# A nanobody against ribosomal protein bS6, one side chain at a time

The target is bS6, a protein of the small ribosomal subunit, here from the candidate phyla of bacteria. The binding site centres on a short, mostly helical stretch rich in acidic side chains.

Target sequence: MCVKPYELVVLLHPDLEIDVDTPIAAVEKLIKGVGGTISKRDNWGKKRLAYPVRKQQFGIYIYFEVELDPQQIRPLEAALRITEEVMRFLIVNRVVEHRKPLDTPKQKEVTAAAEPAAEEGK

Starting nanobody: EVQLVESGGGLVQTGDSLRLSCAASGSIDGASVWAWFRQAPGKQRELVARVYGDGTTNYADFAKVRFTISRDTAKQTVYLQMSSLRPEDTAVYYCAVKQRRRAYWGQGTQVTVSS

Folding the sequences together gives this model.
Amino acid sequence: MCVKPYELVVLLHPDLEIDVDTPIAAVEKLIKGVGGTISKRDNWGKKRLAYPVRKQQFGIYIYFEVELDPQQIRPLEAALRITEEVMRFLIVNRVVEHRKPLDTPKQKEVTAAAEPAAEEGK
Amino acid sequence: EVQLVESGGGLVQTGDSLRLSCAASGSIDGASVWAWFRQAPGKQRELVARVYGDGTTNYADFAKVRFTISRDTAKQTVYLQMSSLRPEDTAVYYCAVKQRRRAYWGQGTQVTVSS
């Protein structure tokens, strides 16, 4: 089966700000361990949470764009679930729009959705 | 318990050098990482440099050439040697230490670099 694009967001304990690279490397190793590749990594920084997680009012969000075999999603989720540095995570499909040739006159669109991932670990 | 006190900040001119110090009160035996962060007005706090317990170092891209982190374990002190300072280095510089599962932060020291 071919690899498919996904987004992975992890929420790290806020005290890891002092050395965030260590837990990030641990997550990257898990992704690569299931045959995934990482096309983008972005540290969104320390943010106030909509509600406490593990008694923390803040967390560090790290955003990944990854490509992996869909059959490896459950193994990756299982590995993330037992990683102590990760308080929460969310994996979702990333839809890549492909524009067709001979487009009709340009139609602009707007997006304004921001949803805090309150909790995802199923 | 553990308190961190930064010193060595001040007003300097572009091109100057400055050495920041951060002394810990209380035992920090077993600290896994020492770090310097900075926060400019209106910006998020950002890493400058850190040194791990094994002596390895990690630097932000802007600091790799111009800044050096070091520590004196006997004095429980970490240093940031800054050279070739620029106006964009103006910020409050914070010392931080991670010991086991605890994070300690200093009060910060102001560094201002005039053109």

Numbering is sequential along each chain and follows no antibody scheme. On the target, the site runs from Asp15 to Thr22, with Lys46 and Glu84 nearby. Its hydrophobic Leu16 and Ile18 lie among the carboxylates of Asp15, Glu17, Asp19 and Asp21.

The starting nanobody surrounds the target's Ile18 with Val33, Phe37, Ala96, Lys98 and Trp105. Its Arg45 forms a salt bridge with the target's Glu17, and its Arg50 does the same with Asp19 and Asp21.

All structures and outcomes here are computed predictions, untested by experiment. Each variant is built from and compared with the best design so far, called the template.

## Around the target's Ile18

What does Lys98Tyr do in the nanobody's third binding loop, CDR3? It is predicted to improve binding, and the variant becomes the template. Lysine rests only against the target's Ile18, whereas tyrosine also reaches Asp15 and Leu16. Despite the acidic surroundings, a broad ring seems more useful here than a positive charge.

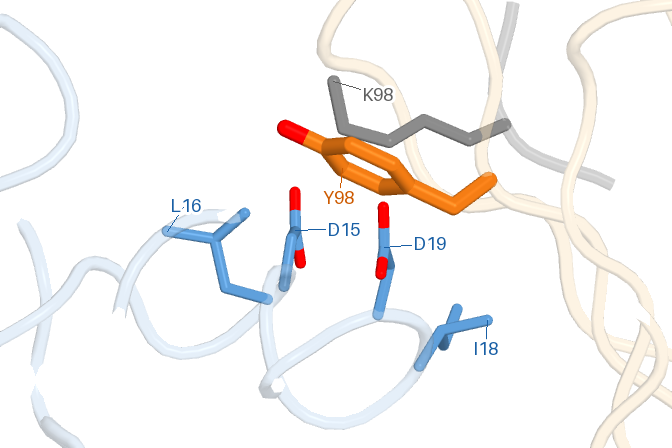
Lys98Tyr, with the old side chain in gray, the new one in orange, and target residues Asp15, Leu16, Ile18 and Asp19 in blue. Each close-up shows one of several predicted models, with close polar atoms joined by dashes; the text goes by what most predictions agree on, which may be fewer bonds.

How does Val33Gly fare in CDR1? It underperforms badly in silico. The template's valine lies against the target's Asp19, while the variant cannot be placed reliably on the target. Glycine removes the side chain and loosens the backbone, and either effect could be responsible.

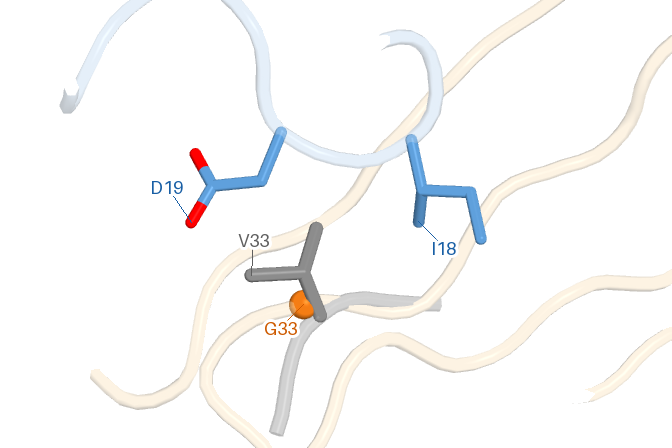
Val33Gly beside the target's Ile18 and Asp19.

What about Ala96Tyr, at the base of CDR3? This variant is expected to be a much weaker binder. Alanine's methyl group meets the target's Ile18, and with tyrosine no convincing complex emerges. The ring probably takes up space that Ile18 needs.

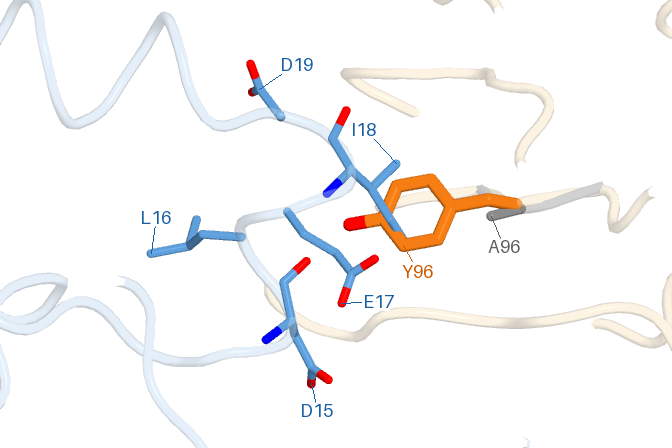
Ala96Tyr laid onto the template's pose, with target residues Asp15 through Asp19.

What happens with Gly53Ser/Tyr98Arg, spanning CDR2 and CDR3? The pair is predicted to impair binding severely, leaving the nanobody's position uncertain. Gly53 has no consistent target contact, whereas Tyr98 covers the target's Asp15, Leu16 and Ile18. Losing the ring is a plausible cause, but this variant cannot separate the two replacements.

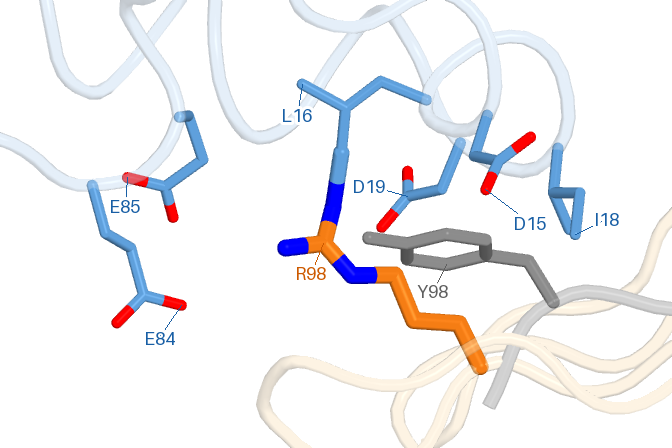
Tyr98Arg with target residues including Asp15, Leu16, Ile18 and Glu84.

## Along CDR3 and into CDR1

Does Gln99Leu, in CDR3, make a difference? The variant outperforms the template in silico and takes its place. Neither side chain keeps in contact with the target, but the backbone of the nanobody's Ala103 gains a hydrogen bond to the target's Asp15. Leucine may act indirectly, by adjusting the loop's shape.

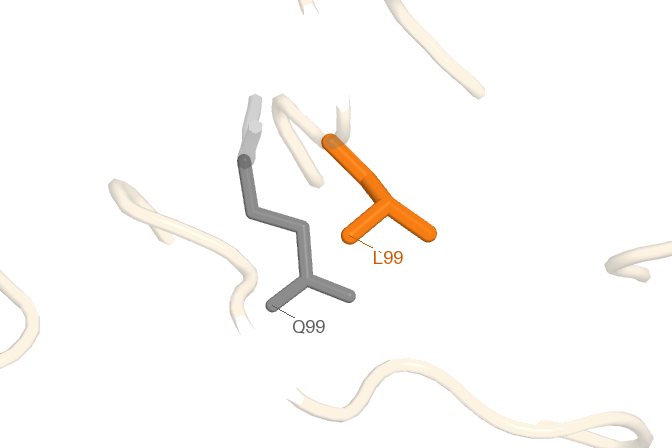
Gln99Leu, with no target residue close enough to draw.

What does Arg102Met do farther along the loop? It is predicted to bind far worse. Arginine donates a hydrogen bond to the target's His13, while methionine only grazes Asp15. Although long and flexible too, methionine has no side-chain donor, which may explain the loss.

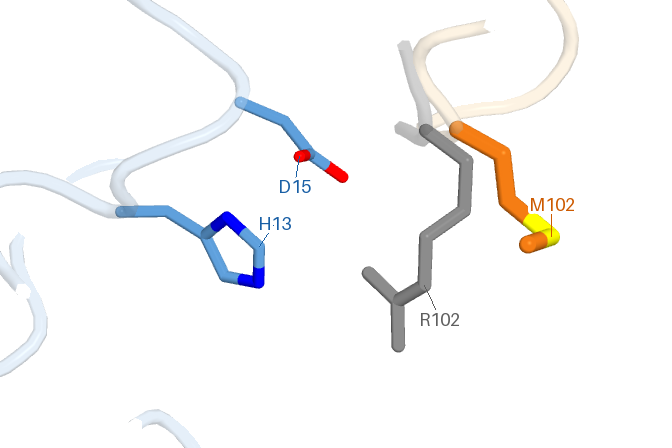
Arg102Met near the target's His13 and Asp15.

And Arg102Tyr, at the same position? It underperforms the template in silico, though less severely than methionine. The bond to the target's His13 again gives way to a glancing contact with Asp15. Tyrosine can donate a hydrogen bond, but its rigid ring presumably holds the hydroxyl in an unsuitable place.

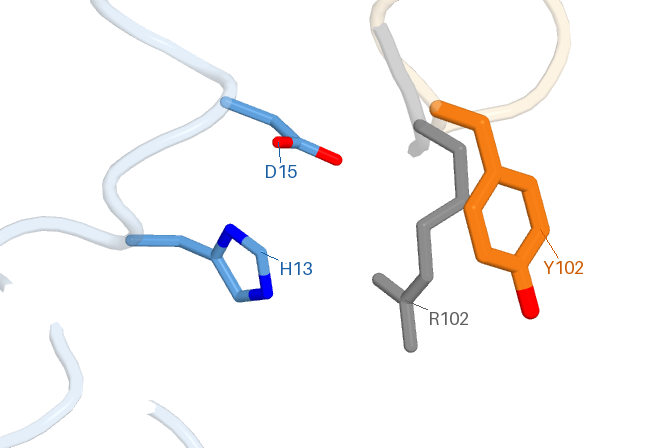
Arg102Tyr near the target's His13 and Asp15.

How does the neighbouring replacement Ala103Phe turn out? Much weaker binding is expected. Ala103 sits against the target's Asp15 and Ile18 while its backbone bonds to Asp15. The variant has no dependable binding arrangement, suggesting that a phenyl ring is too bulky for so close an approach.

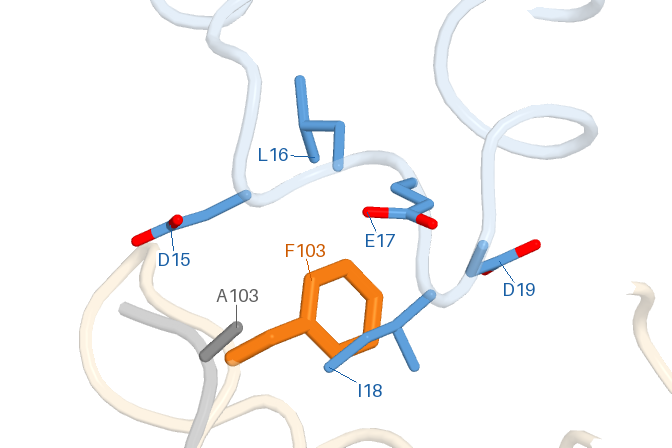
Ala103Phe laid onto the template's pose, with target residues Asp15 through Asp19.

What follows from Ser32Thr in CDR1? Predicted binding is essentially unchanged, and the template keeps serine. Neither residue engages the target steadily, so the extra methyl group appears to matter little.

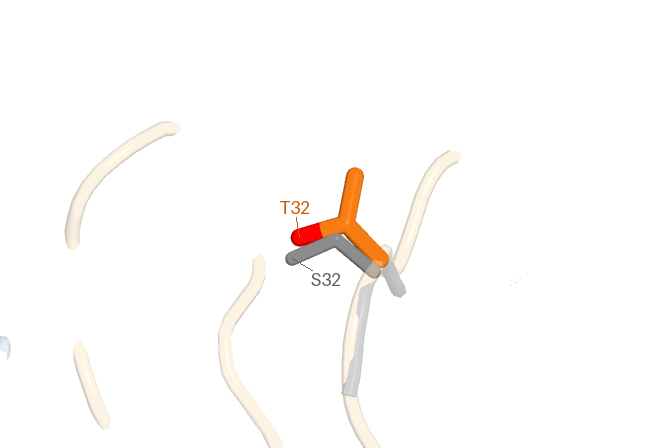
Ser32Thr, with no target residue near enough to show.

Back in CDR3, what is the effect of Ala103Leu? It is predicted to impair binding greatly. Leucine still touches the target's Asp15 and Ile18, but the backbone hydrogen bond disappears. The nanobody's Arg45 also loses its salt bridge to Glu17 and moves away from the target's like-charged Lys46, while Ile18 now meets the nanobody's Ala35 instead of Ala96. The larger side chain seems to shift the wider interface.

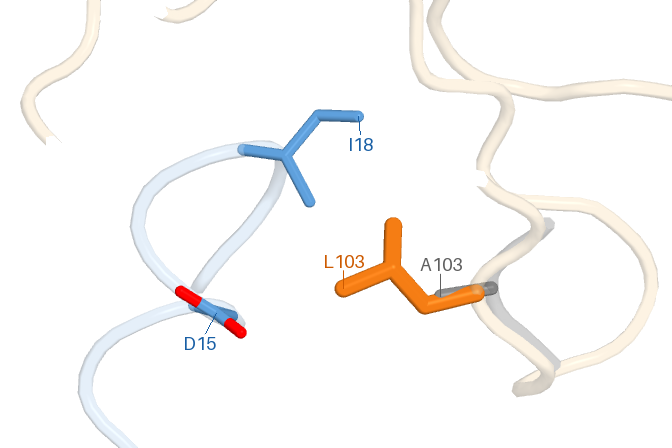
Ala103Leu with the target's Asp15 and Ile18, the old binder laid onto the new pose.

How does a charge reversal in this loop, Arg101Glu, play out? The variant underperforms by a wide margin in silico. Arginine lies against the target's Glu84 and forms a salt bridge with it, whereas glutamate merely brushes Asp15. The nanobody's Trp105 also loses contact with Glu17. An attraction has probably been exchanged for repulsion from the acidic surface.

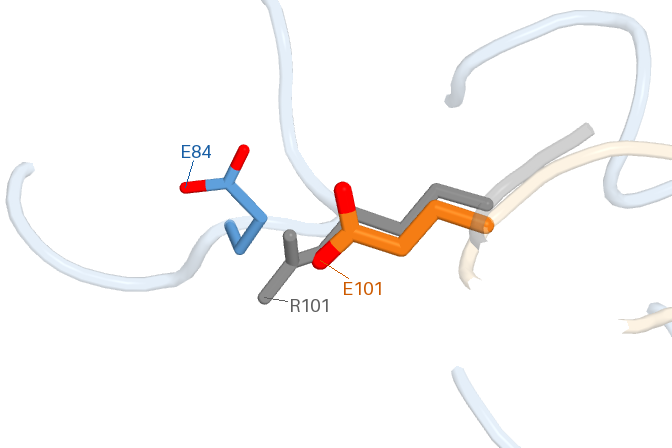
Arg101Glu and the target's Glu84.

## Across the binding loops

What comes of Val33Ile/Tyr98Ser? The result is expected to be a far weaker binder. Isoleucine keeps the contacts that valine makes in this template, with the target's Ile18 and Asp19. Serine retains Ile18 but no longer reaches Asp15 or Leu16. That points to the missing ring, although a cost from isoleucine cannot be excluded.

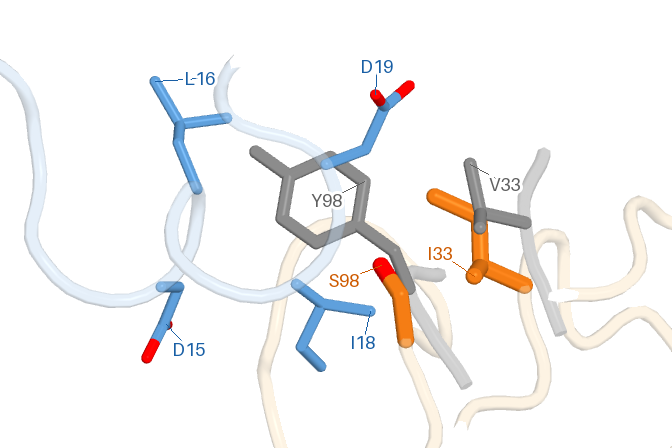
Val33Ile/Tyr98Ser with the target's Asp15, Leu16, Ile18 and Asp19.

Where does Arg102Gly leave the design? It is predicted to bind much worse, with no well-defined placement on the target. Glycine removes the side chain that bonds to the target's His13 and may also make CDR3 floppier. As with methionine and tyrosine, arginine's reach and donor groups appear to be missed.

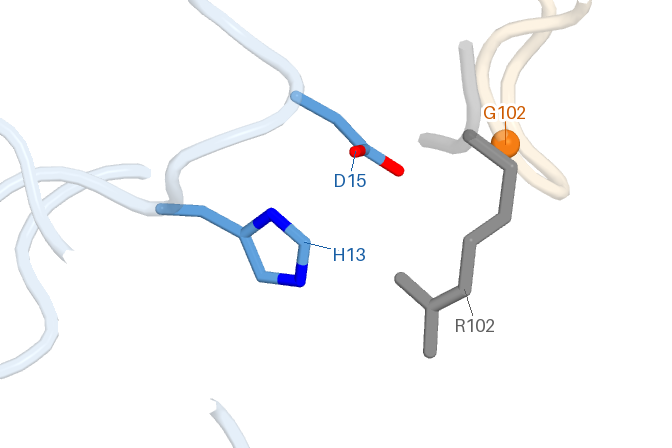
Arg102Gly laid onto the template's pose, near the target's His13 and Asp15.

What does Arg50Ser/Ala103Gly bring? It underperforms heavily in silico, and the modelled complex is unreliable. In the template, Arg50 of CDR2 pairs with the target's Asp19 and Asp21 and donates a hydrogen bond to the backbone of Ile18. Serine lacks both the charge and the length for this, while glycine removes Ala103's methyl group beside Asp15 and Ile18. Either replacement could account for the drop.

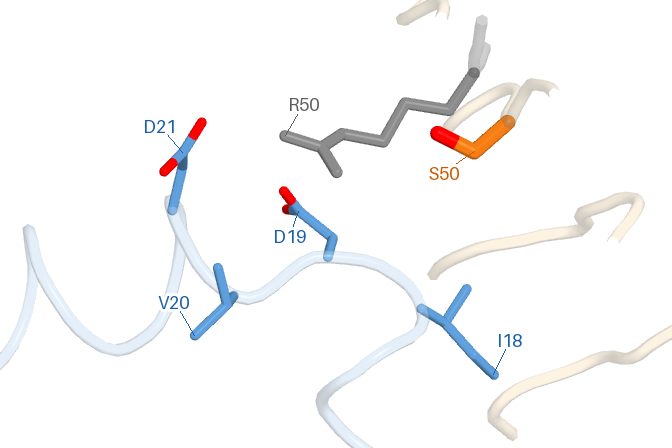
Arg50Ser with the target's Ile18, Asp19, Val20 and Asp21.

How does Arg101Ser compare with the template? It is predicted to bind worse. The salt bridge to the target's Glu84 is gone, and serine finds no lasting contact. The penalty is smaller than with glutamate, consistent with one cost for removing the positive charge and another for adding a negative one.

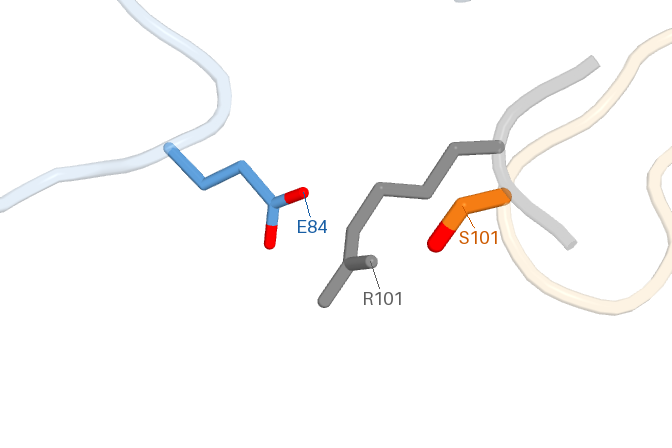
Arg101Ser and the target's Glu84.

What does Ala96Tyr do now that the template carries Leu99? It is again predicted to impair binding severely. Where alanine fits against the target's Ile18, tyrosine yields no trustworthy complex, so Leu99 has apparently made no extra room here.

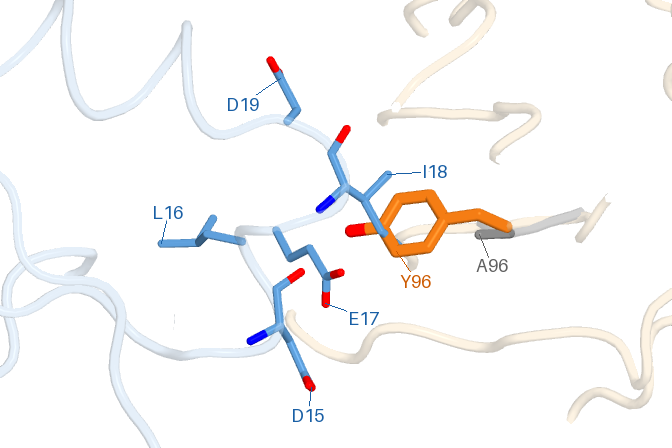
Ala96Tyr laid onto the template's pose, beside target residues Asp15 through Asp19.

And Tyr98Arg on its own? This variant is expected to be a weaker binder. Arginine only skims the target's Asp15, Leu16 and Ile18, all of which tyrosine lies against. Like lysine and serine, it seems a poor substitute for a flat ring. The loss is milder than with Gly53Ser/Tyr98Arg, but the template also differs, so the gap cannot be assigned to Gly53Ser.

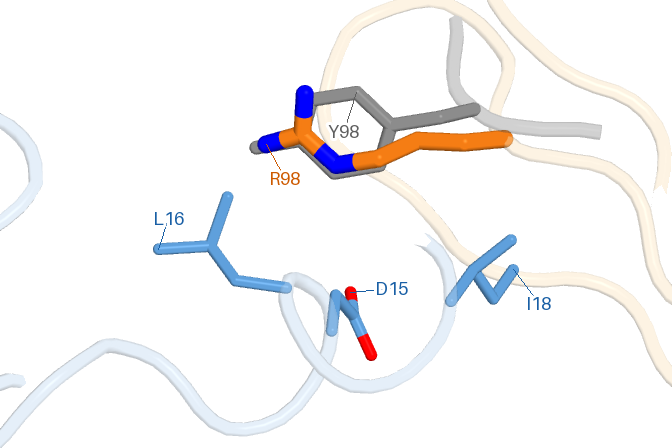
Tyr98Arg with the target's Asp15, Leu16 and Ile18.

What happens with Asn58Lys/Ala96Gly, in CDR2 and CDR3? The variant is predicted to bind better and becomes the template. Asparagine hardly reaches the target's Asp21, whereas the longer, positively charged lysine forms a salt bridge with it. Glycine keeps only a faint contact with the target's Ile18, which now meets the nanobody's Ala35 and leaves Ala103. The nanobody's Trp105 also loses contact with Glu17. The new salt bridge is an appealing explanation, but neither replacement is tested alone.

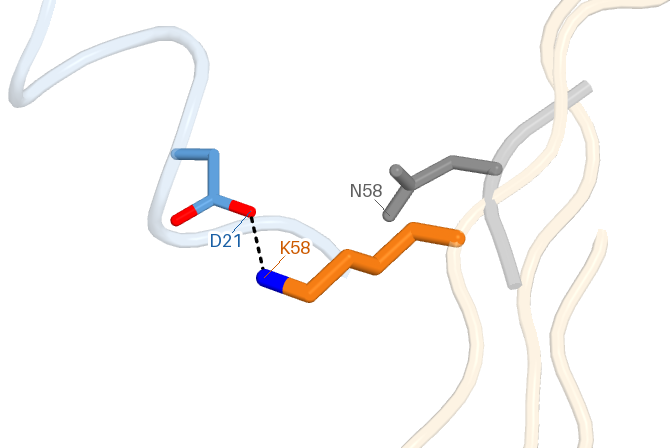
Asn58Lys and the target's Asp21.

## The whole interface

The best design carries Asn58Lys/Ala96Gly/Lys98Tyr/Gln99Leu. It far outperforms the starting nanobody in silico, and its interface is predicted with confidence.

Final nanobody: EVQLVESGGGLVQTGDSLRLSCAASGSIDGASVWAWFRQAPGKQRELVARVYGDGTTKYADFAKVRFTISRDTAKQTVYLQMSSLRPEDTAVYYCGVYLRRRAYWGQGTQVTVSS

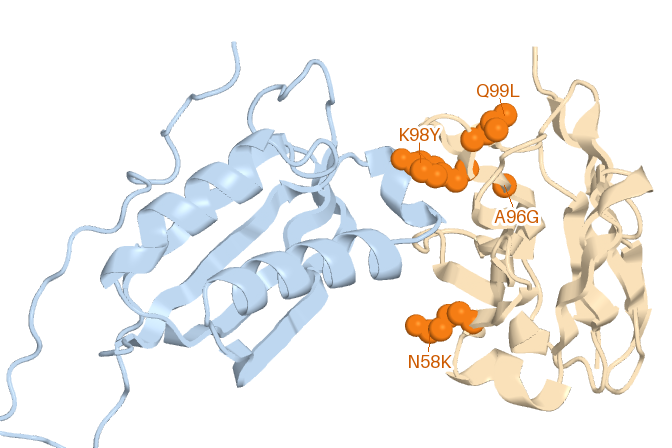
The final complex, with the target in pale blue, the nanobody in pale orange and the side chains that differ from the start as orange spheres.

The predictions favor a binder that encloses the target's Ile18 in nonpolar side chains, here Ala35, Phe37, Tyr98 and Trp105. Position 98 does best with an aromatic ring that extends over the target's Asp15 and Leu16. Positions 96 and 103 prefer small residues: alanine or, alongside Lys58, glycine at 96, and alanine at 103, whose backbone bonds to Asp15. Valine suits position 33, and leucine is favored over glutamine at 99 even without a steady contact.

Around this core, the predictions favor positive charges that reach particular target carboxylates: Arg45 for Glu17, Arg50 for Asp19 and Asp21, and Lys58 for Asp21. The nanobody's Tyr52 adds a hydrogen bond to Asp19. Arginine is also preferred at 101 and 102, although its contacts with the target's Glu84 and His13 are seen in the earlier template and are not among the final design's main ones.

The changes to avoid, by these predictions, are bulk at 96 or 103, glycine at 33, trading the ring at 98 for a charged chain, and giving up arginine at 101 or 102, including for an acid at 101 that would face an already acidic surface.